Designing a nanobody against a putative lectin/glucanase superfamily protein

The target is a putative lectin/glucanase superfamily protein from a viral metagenome, possibly a single domain of it: MGVEYIRTTRSADYLRPGSNIILYDDMEDLLKWDVSGYPVAGTVTKEPTATYNKNYGLRIATRATTPAINDYTAATRSIANITNNEITIELFFRLITTAANAKFDIRYDSFYNGLAITTGLRIDGSTNYIWLMNEGGGYVQTTLQIPTLSANYWHRLSVSFNLLTNTYIKAKINAINYNLTNYRYFIESGFDIEQTTIMLLMGTKAAAQATIDIDDCLIYTT

The starting binder is a nanobody, numbered sequentially along its chain: QVQLVESGGGLVQAGGSLRLSCAASGFKVEDAINAWYRQAPGKEREWVAAITSGGGITKYADSVKGRFTISRDNAKNTVYLQMNSLKPEDTAVYYCYVNFVEVYWGQGTQVTVSA

Co-folded model of the target and the binder:
């Protein structure tokens, strides 16, 4: 029961042959995420009460004092520079905040090999659609409708995109698959600072603190 | 909500200097990757300089290395491009670029370097 159940719920346990792990953070070790935010950063913490698996999870909370609409707090981490691959980002998350009051962004930004690449998937709880960072460098609402995501329940999310074709591929939210092949991300040439990052951003849509728990963040290539 | 306002362009003699400013609001410049691009008449926009979040790394296009310096003042929420030893081929519209929540471009400021 316990060992078999644990194995079937971990993202890394289901990797296809030929996949390469770029990042796996089960939030059990030293906190490796940098904090930023506007107008004032909230917190990014390793919390025993924010766990999906094992003992700890990552909690991102916007500022608690004088909260306002459009506050944000982001957790950012450097990862390996990659070219010519399909990239998949997977994580589990639990909204502590009512979904309609918040937005959650998963970003992959690469400034490497003469290219500035910005990708992102946004869950905007007020619209129940997938939003994507597009060719114009902004988030656009797609036509892909998602179910209302219950607060205080764990959800599984993945998003995939192709560095060769400059396109998204797919997303999965819980059991539902979404075809993203008609969408392209932002790309600009000539730019090389040799940095690639993942950013997890929590933003407010109400004058109230927004909080999300995250666990088992996995990035792999295929 | 995010705004980028460039200033400091103008006409200058070859060998002269200018300092461009990009004043930002709606985010903190130290949280983002900031860059300058330029576009000369009839040419594609090209990257000039970049500074990482935290400010630990600066990078420059080969054509401007040793002459241009990107910097920022976090208290003023402003990114600068100090341009020295200007050449006629530096004539272009210079654009501030920011990457953080979304990608933002300034409106551009003209730099003209006369022979």
């Amino acid at each position: 029961m316990g060992v078999e159940y644990i194995r079937t719920t971990r993202s890394a346990d289901y990797l296809r042959p030929g996949s390469n792990i770029i990042l796996y953070d089960d939030m059990e070790d030293l906190l490796k995420w940098d904090v930023s935010g506007y107008p004032v950063a909230g917190t990014v913490t390793k919390e025993p009460t924010a766990t999906y698996n094992k003992n700890y999870g990552l909690r991102i909370a916007t500022r608690a004092t004088t909260p306002a609409i459009n506050d944000y707090t982001a957790a950012t981490r450097s990862i390996a520079n990659i070219t010519n691959n399909e990239i998949t980002i997977e994580l589990f998350f639990r909204l502590i905040t009512t979904a309609a009051n918040a937005k959650f962004d998963i970003r992959y930004d690469s400034f490497y090999n003469g290219l500035a690449i910005t990708t992102g998937l946004r869950i905007d709880g007020s619209t129940n659609y997938i939003w994507l960072m597009n060719e114009g460098g902004g988030y656009v609402q797609t036509t892909l409708q998602i179910p209302t995501l219950s607060a205080n329940y764990w959800h599984r999310l993945s998003v995939s995109f192709n560095l060769l074709t400059n396109t998204y591929i797919k997303a999965k939210i819980n059991a539902i698959n979404y075809n993203l092949t008609n969408y392209r991300y932002f790309i600009e040439s000539g730019f090389d600072i040799e940095q690639t990052t993942i950013m997890l951003l929590m933003g407010t849509k109400a004058a109230a603190q927004a909080t999300i728990d995250i666990d088992d963040c996995l990035i792999y290539t295929t | 909500q995010v705004q980028l306002v460039e200033s400091g362009g103008g006409l200058v003699q070859a060998g002269g200097s200018l300092r461009l400013s990009c004043a930002a609001s709606g985010f903190k410049v130290e949280d983002a990757i900031n860059a300058w691009y330029r576009q000369a008449p009839g040419k594609e926009r090209e990257w000039v300089a970049a500074i990482t979040s935290g400010g630990g790394i600066t990078k420059y296009a080969d054509s401007v290395k040793g002459r241009f310096t990107i910097s920022r003042d976090n208290a003023k929420n402003t990114v600068y491009l100090q341009m020295n030893s200007l050449k006629p081929e530096d004539t272009a519209v210079y654009y501030c670029y920011v990457n953080f929540v979304e990608v933002y471009w300034g409106q551009g400021t003209q730099v003209t370097v006369s022979a």

All structures and binding outcomes here come from computer prediction, and none has been measured at the bench.

What does F100->Y do in the binder's CDR3, where the phenylalanine lies against the target's Y72 and its backbone hydrogen-bonds to the target's R107? It scores level with the parent, the best design so far, which for now remains the starting sequence. The tyrosine keeps the backbone bond but loses the Y72 contact, and its hydroxyl finds no steady partner.

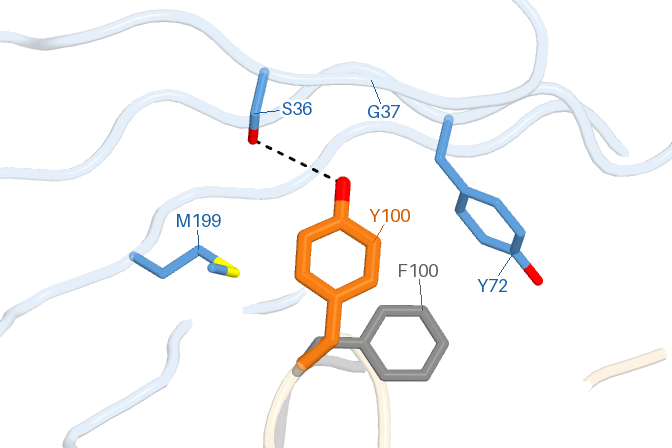
F100->Y near the target's S36, G37, Y72 and M199, with the old side chain in gray, the new one in orange and target residues in blue. Here and below, any dashes link polar atoms that lie close in one sampled model; the discussion ignores those that don't recur across predictions.

How does I33->V fare in CDR1, where the isoleucine rests on a hydrophobic patch made by the target's F111, F191 and I193? Predicted affinity is about the same, and the parent stays. Valine reaches the same residues, so the extra carbon of isoleucine seems dispensable.

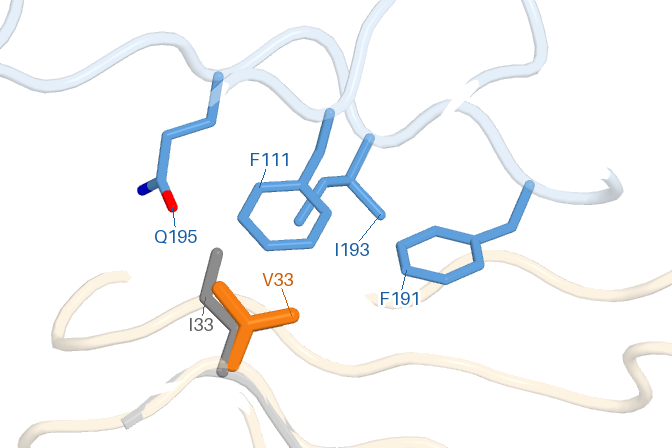
I33->V beside the target's F111, F191, I193 and Q195.

And what of I33->L, which offers that patch the same atoms as isoleucine, branched differently? This trial also ties with the parent and is set aside. Leucine holds on to the target's F111 but lets go of F191 and I193. The position apparently tolerates several aliphatic shapes.

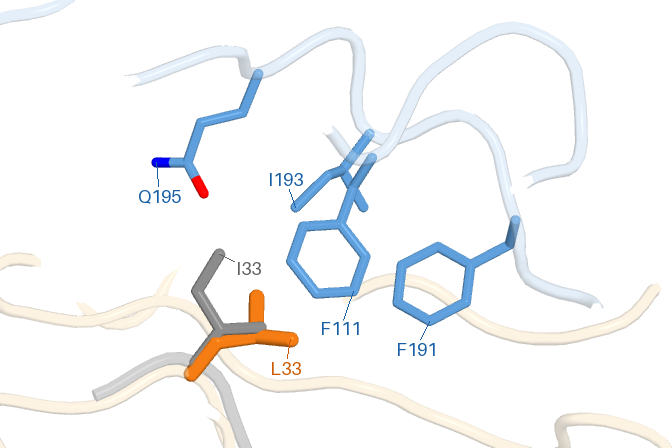
I33->L with the target's F111, F191, I193 and Q195.

What happens with E102->I in CDR3, where the glutamate lies along the target's M133, G138 and Y139 and hydrogen-bonds to the backbone of Y139? The design scores below the parent. Isoleucine keeps those neighbors but cannot make the hydrogen bond, which is the likely cost. Elsewhere, the binder's N99 gains a bond to the target's D109, while the binder's V103 loses touch with the target's T118.

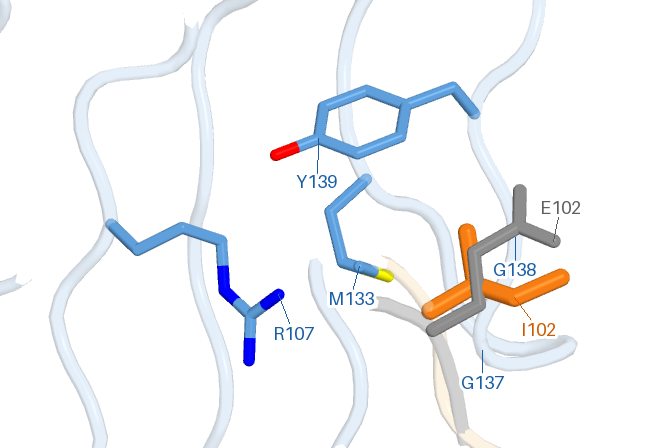
E102->I among the target's R107, M133, G137, G138 and Y139.

Does G55->D matter, at a CDR2 glycine that has no lasting contact with the target? The prediction is essentially unchanged, so the parent stands. The aspartate finds no partner either, and its charge probably just faces solvent.

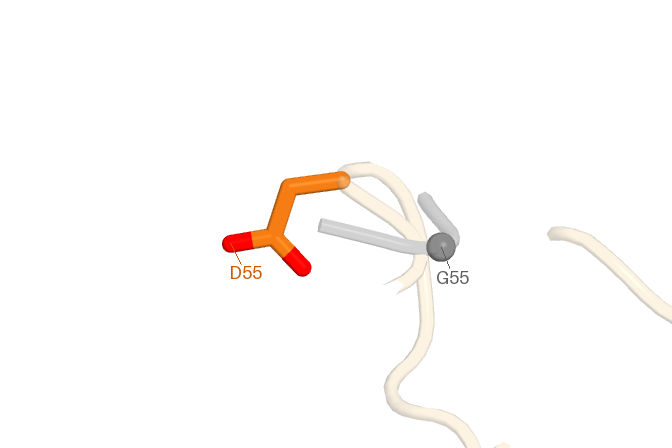
G55->D, with no target residue near enough to be drawn.

What follows from V103->N, when this CDR3 valine nestles against the target's T118, G137 and F186 and makes a backbone-to-backbone hydrogen bond with G137? It comes out behind in the prediction. Asparagine retains the backbone bond and the contacts with G137 and F186, and it hydrogen-bonds to T118. The binder's E102 also gains a salt bridge to the target's R122, but the binder's Y37 leaves the target's F191 and the binder's N99 loses its bond to R107. A polar amide may be a poor match for a partly hydrophobic spot, even with a bonding partner at hand.

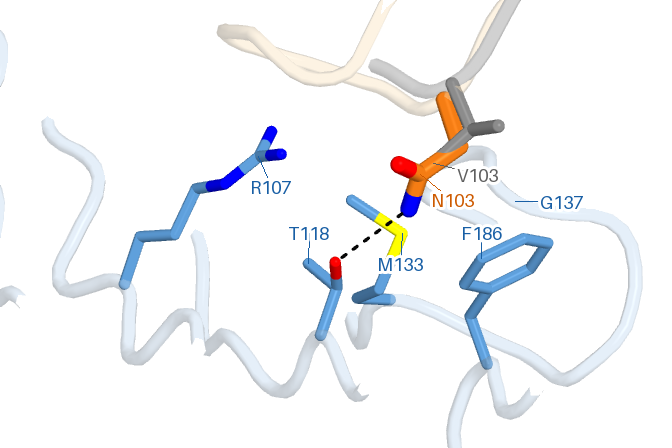
V103->N with the target's R107, T118, M133, G137 and F186.

Where does G26->V lead, given that this CDR1 glycine only grazes the target's Y38? By the score it is on a par with the parent, and it is not kept. The valine leans on Y38 and bonds to it through its own backbone, while the binder's F100 slips off the target's Y72. The gain and the loss may cancel.

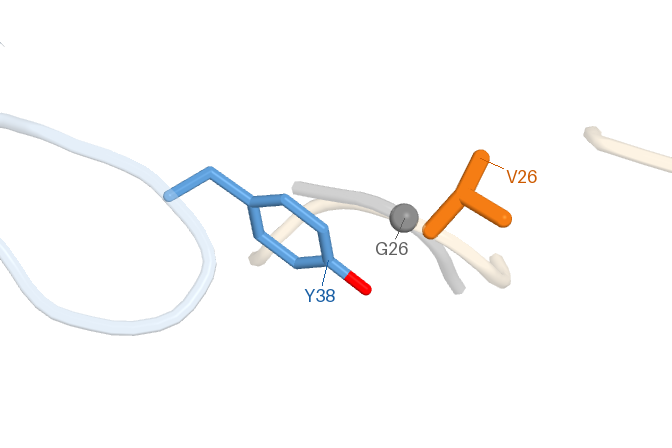
G26->V next to the target's Y38.

What about D31->E, which lengthens a CDR1 side chain that sits against the target's S36? The two designs score alike, and the parent remains. Glutamate trades the S36 contact for a hydrogen bond to the backbone of the target's G37, seemingly an even exchange.

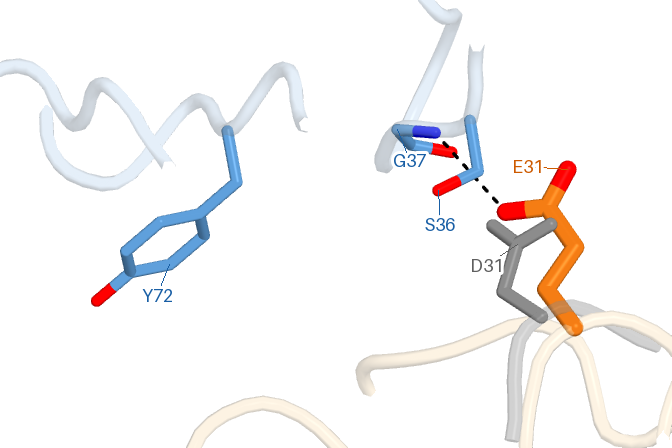
D31->E near the target's S36, G37 and Y72.

How does E102->T compare, putting a short polar side chain where glutamate bonds to the backbone of the target's Y139? Predicted affinity is lower. Threonine still touches the target's M133, G138 and Y139, but the hydrogen bond is gone. New contacts from the binder's Y97 to the target's F111, and from the binder's N99 to the target's D109, do not make up for it. Isoleucine and threonine share this loss, which suggests that the position needs both reach and a hydrogen-bonding tip.

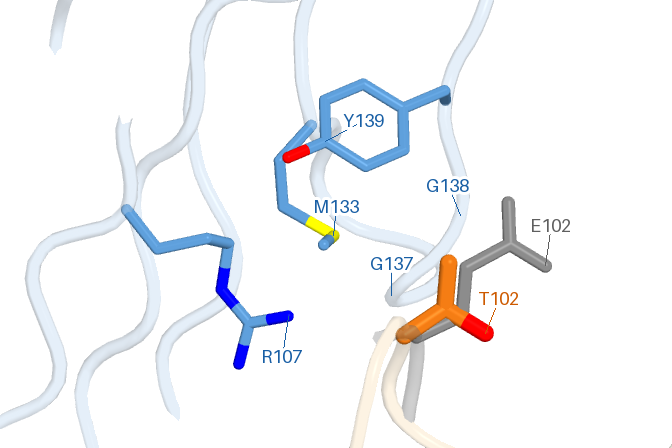
E102->T among the target's R107, M133, G137, G138 and Y139.

What does a charge do in N99->D, where the CDR3 asparagine hydrogen-bonds to the target's R107 and T118 and touches its F111? The result is inferior to the parent by the score. Aspartate forms a salt bridge with R107 and keeps the T118 bond and the F111 contact, but it also lies close to the target's D109. Repulsion between the carboxylates, along with the cost of burying a charge, plausibly outweighs the salt bridge.

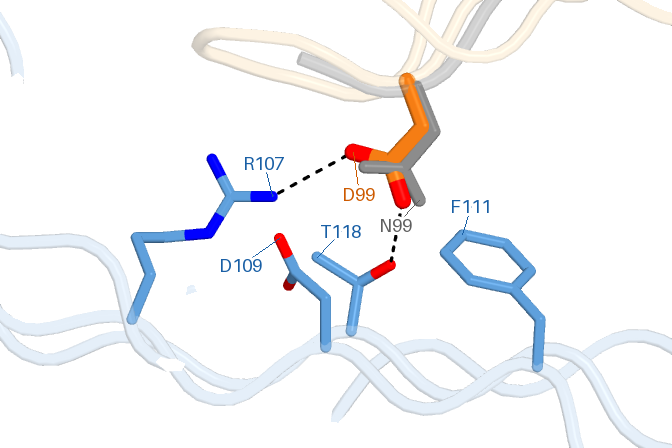
N99->D facing the target's R107, D109, F111 and T118.

And N99->M, which swaps that same hydrogen-bonding amide for a flexible, nonpolar chain? This design falls behind the parent in the prediction. Methionine contacts the target's F111, T118 and F186 but makes no hydrogen bonds. The binder's V103 also loses the target's T118, and the binder's W105 loses the target's E188, perhaps through crowding. Taken with the aspartate, this points to a site suited to something small, polar and neutral.

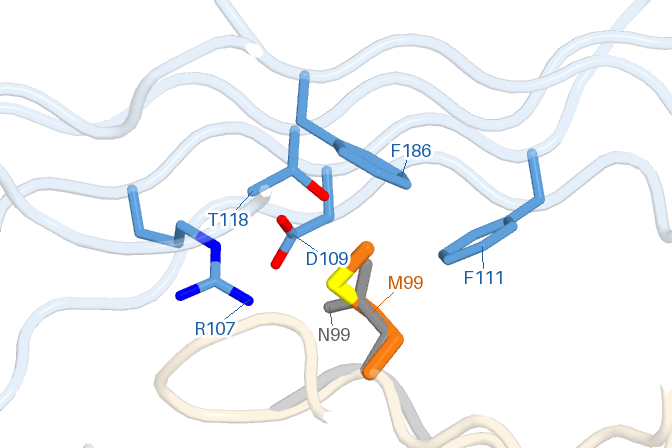
N99->M facing the target's R107, D109, F111, T118 and F186.

What is the effect of A50->G, removing a CDR2 methyl group that rests on the target's F191? The score hardly moves, and the parent is retained. Glycine only brushes F191. The methyl probably adds little because the binder's I33, Y37 and W47 also contact that ring.

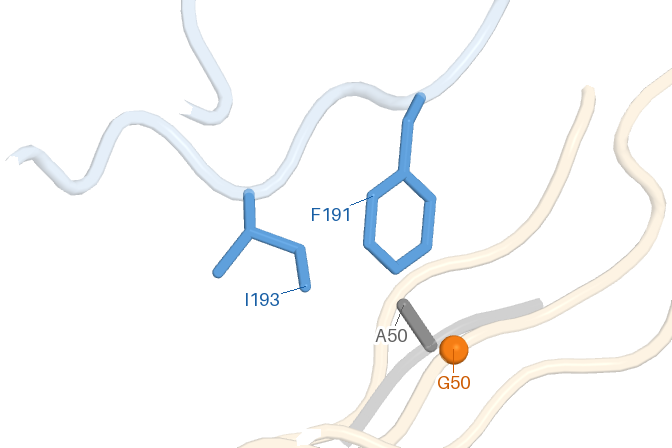
A50->G beside the target's F191 and I193.

How does F27->Y turn out, in a CDR1 ring that makes only glancing contact with the target's Y38 and Y72? It scores even with the parent and is left aside. The tyrosine merely skims Y38, so its hydroxyl seems to have little to work with.

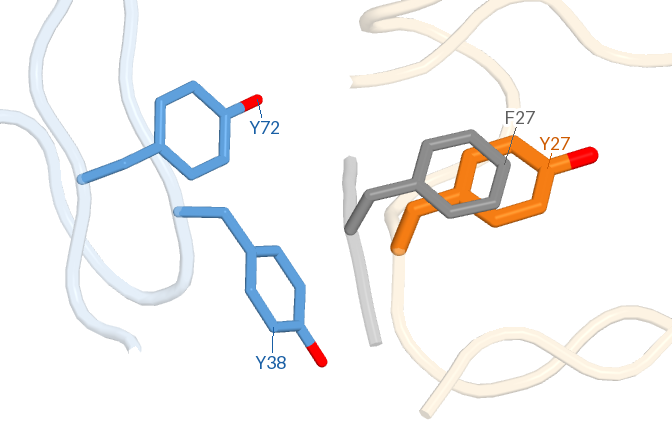
F27->Y near the target's Y38 and Y72.

What comes of V103->T, which keeps the shape of the valine against the target's T118, G137 and F186 but turns a methyl into a hydroxyl? The prediction puts it below the parent. Threonine preserves the valine's contacts and even adds a hydrogen bond to the backbone of G137, so the contacts alone do not explain the drop. Since asparagine also scores lower, a reasonable inference is that a polar group here pays more for shedding water than it recovers by bonding.

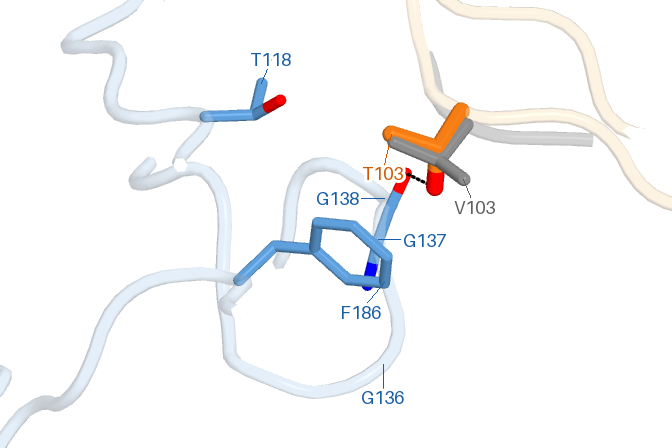
V103->T with the target's T118, G136, G137, G138 and F186.

What happens with Y97->F, which takes the hydroxyl off a CDR3 ring lying against the target's F186? The design comes out ahead in the prediction and becomes the new parent. Phenylalanine keeps F186 and also reaches the target's F191. A wholly nonpolar ring probably settles more easily among these aromatic residues, with no hydroxyl to satisfy.

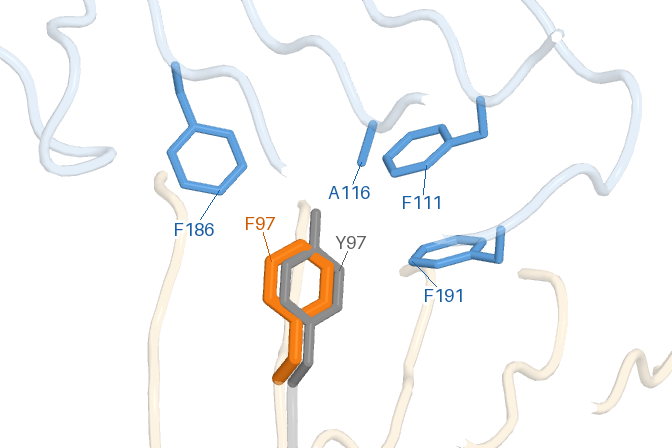
Y97->F among the target's F111, A116, F186 and F191.

With F97 in place, what does F100->Y do, again replacing the phenylalanine that meets the target's Y72 and bonds through its backbone to R107? This time it scores above the parent and is carried forward. The tyrosine keeps both interactions, hydrogen-bonds to the target's S36 and touches its M199, while the binder's V101 gains contact with the target's L201. F97 may seat the loop so that the hydroxyl can find a partner, though the contacts do not show how. A substitution that makes no difference in one background can count in another.

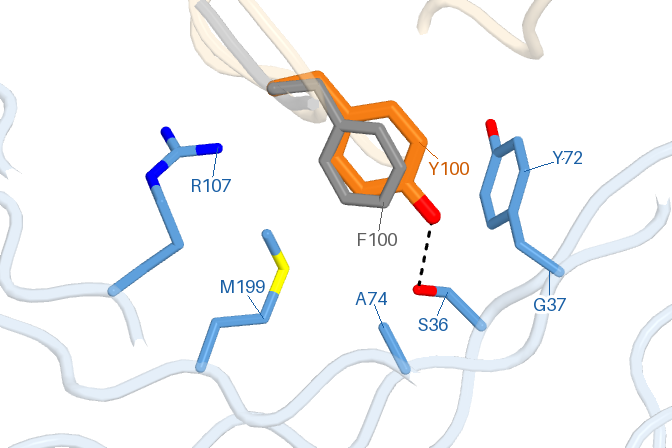
F100->Y on the F97 parent, with the target's S36, G37, Y72, A74, R107 and M199.

What does D31->P bring, putting a rigid ring into CDR1 where the aspartate touches the target's S36? Predicted affinity is lower than the parent's, and the substitution is dropped. Proline makes only faint contact with S36. The binder's F27 now meets the target's Y38, and the binder's N99 and Y100 bond to the target's R107 and G37 backbone respectively. However, Y100 loses the target's Y72, and the binder's V103 loses the target's T118. Since glutamate was tolerated here on the earlier parent, proline's backbone constraint may be shifting the neighboring loops.

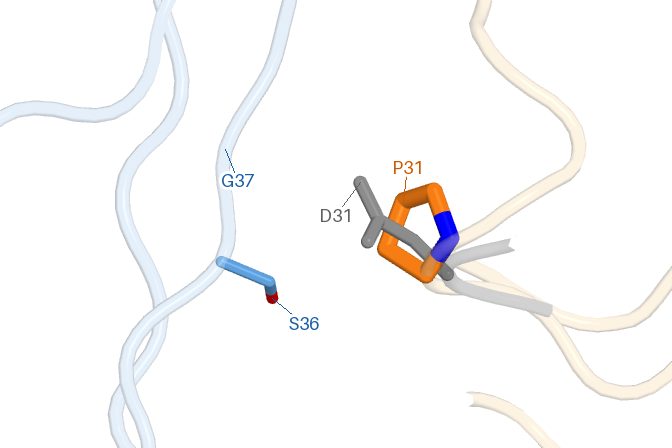
D31->P beside the target's S36 and G37.

The best design overall carries Y97->F + F100->Y and scores above the start, with a confidently predicted interface: QVQLVESGGGLVQAGGSLRLSCAASGFKVEDAINAWYRQAPGKEREWVAAITSGGGITKYADSVKGRFTISRDNAKNTVYLQMNSLKPEDTAVYYCFVNYVEVYWGQGTQVTVSA

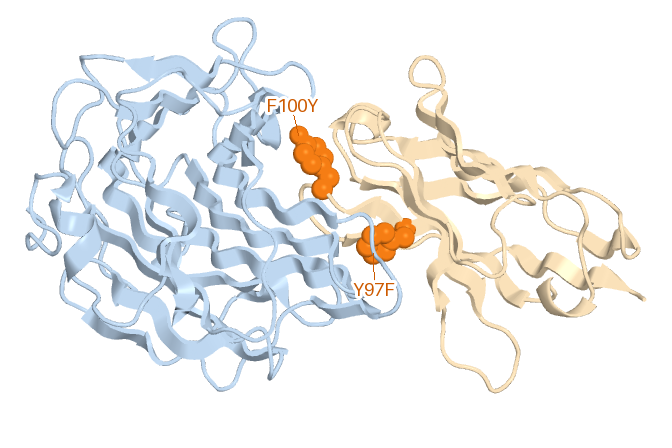
The whole final complex, with the target in pale blue, the binder in pale orange and the side chains that differ from the start as orange spheres.

So what does this target want from a binder? The predictions favor nonpolar side chains over the target's F111, F186, F191 and I193. That means phenylalanine at binder position 97 and an aliphatic residue at 33, supported by the binder's Y37 and W47, while the binder's R45 pairs with the target's E188. Those framework residues were not varied.

Along CDR3, the predictions favor a small neutral amide at 99, bonded to the target's T118, and, alongside F97, a tyrosine at 100 that reaches the target's S36. The backbone of binder residues 100 and 101 holds the target's R107. Position 102 does best with a glutamate that can bond to the target's Y139 backbone, and 103 with a nonpolar valine against the target's T118, G137 and F186.

Binder positions 26, 27, 50 and 55 appear indifferent to the substitutions tried. The predictions argue against an acid or a long nonpolar chain at 99, shorter side chains at 102, polar groups at 103 and proline at 31, even when these bring new hydrogen bonds or salt bridges.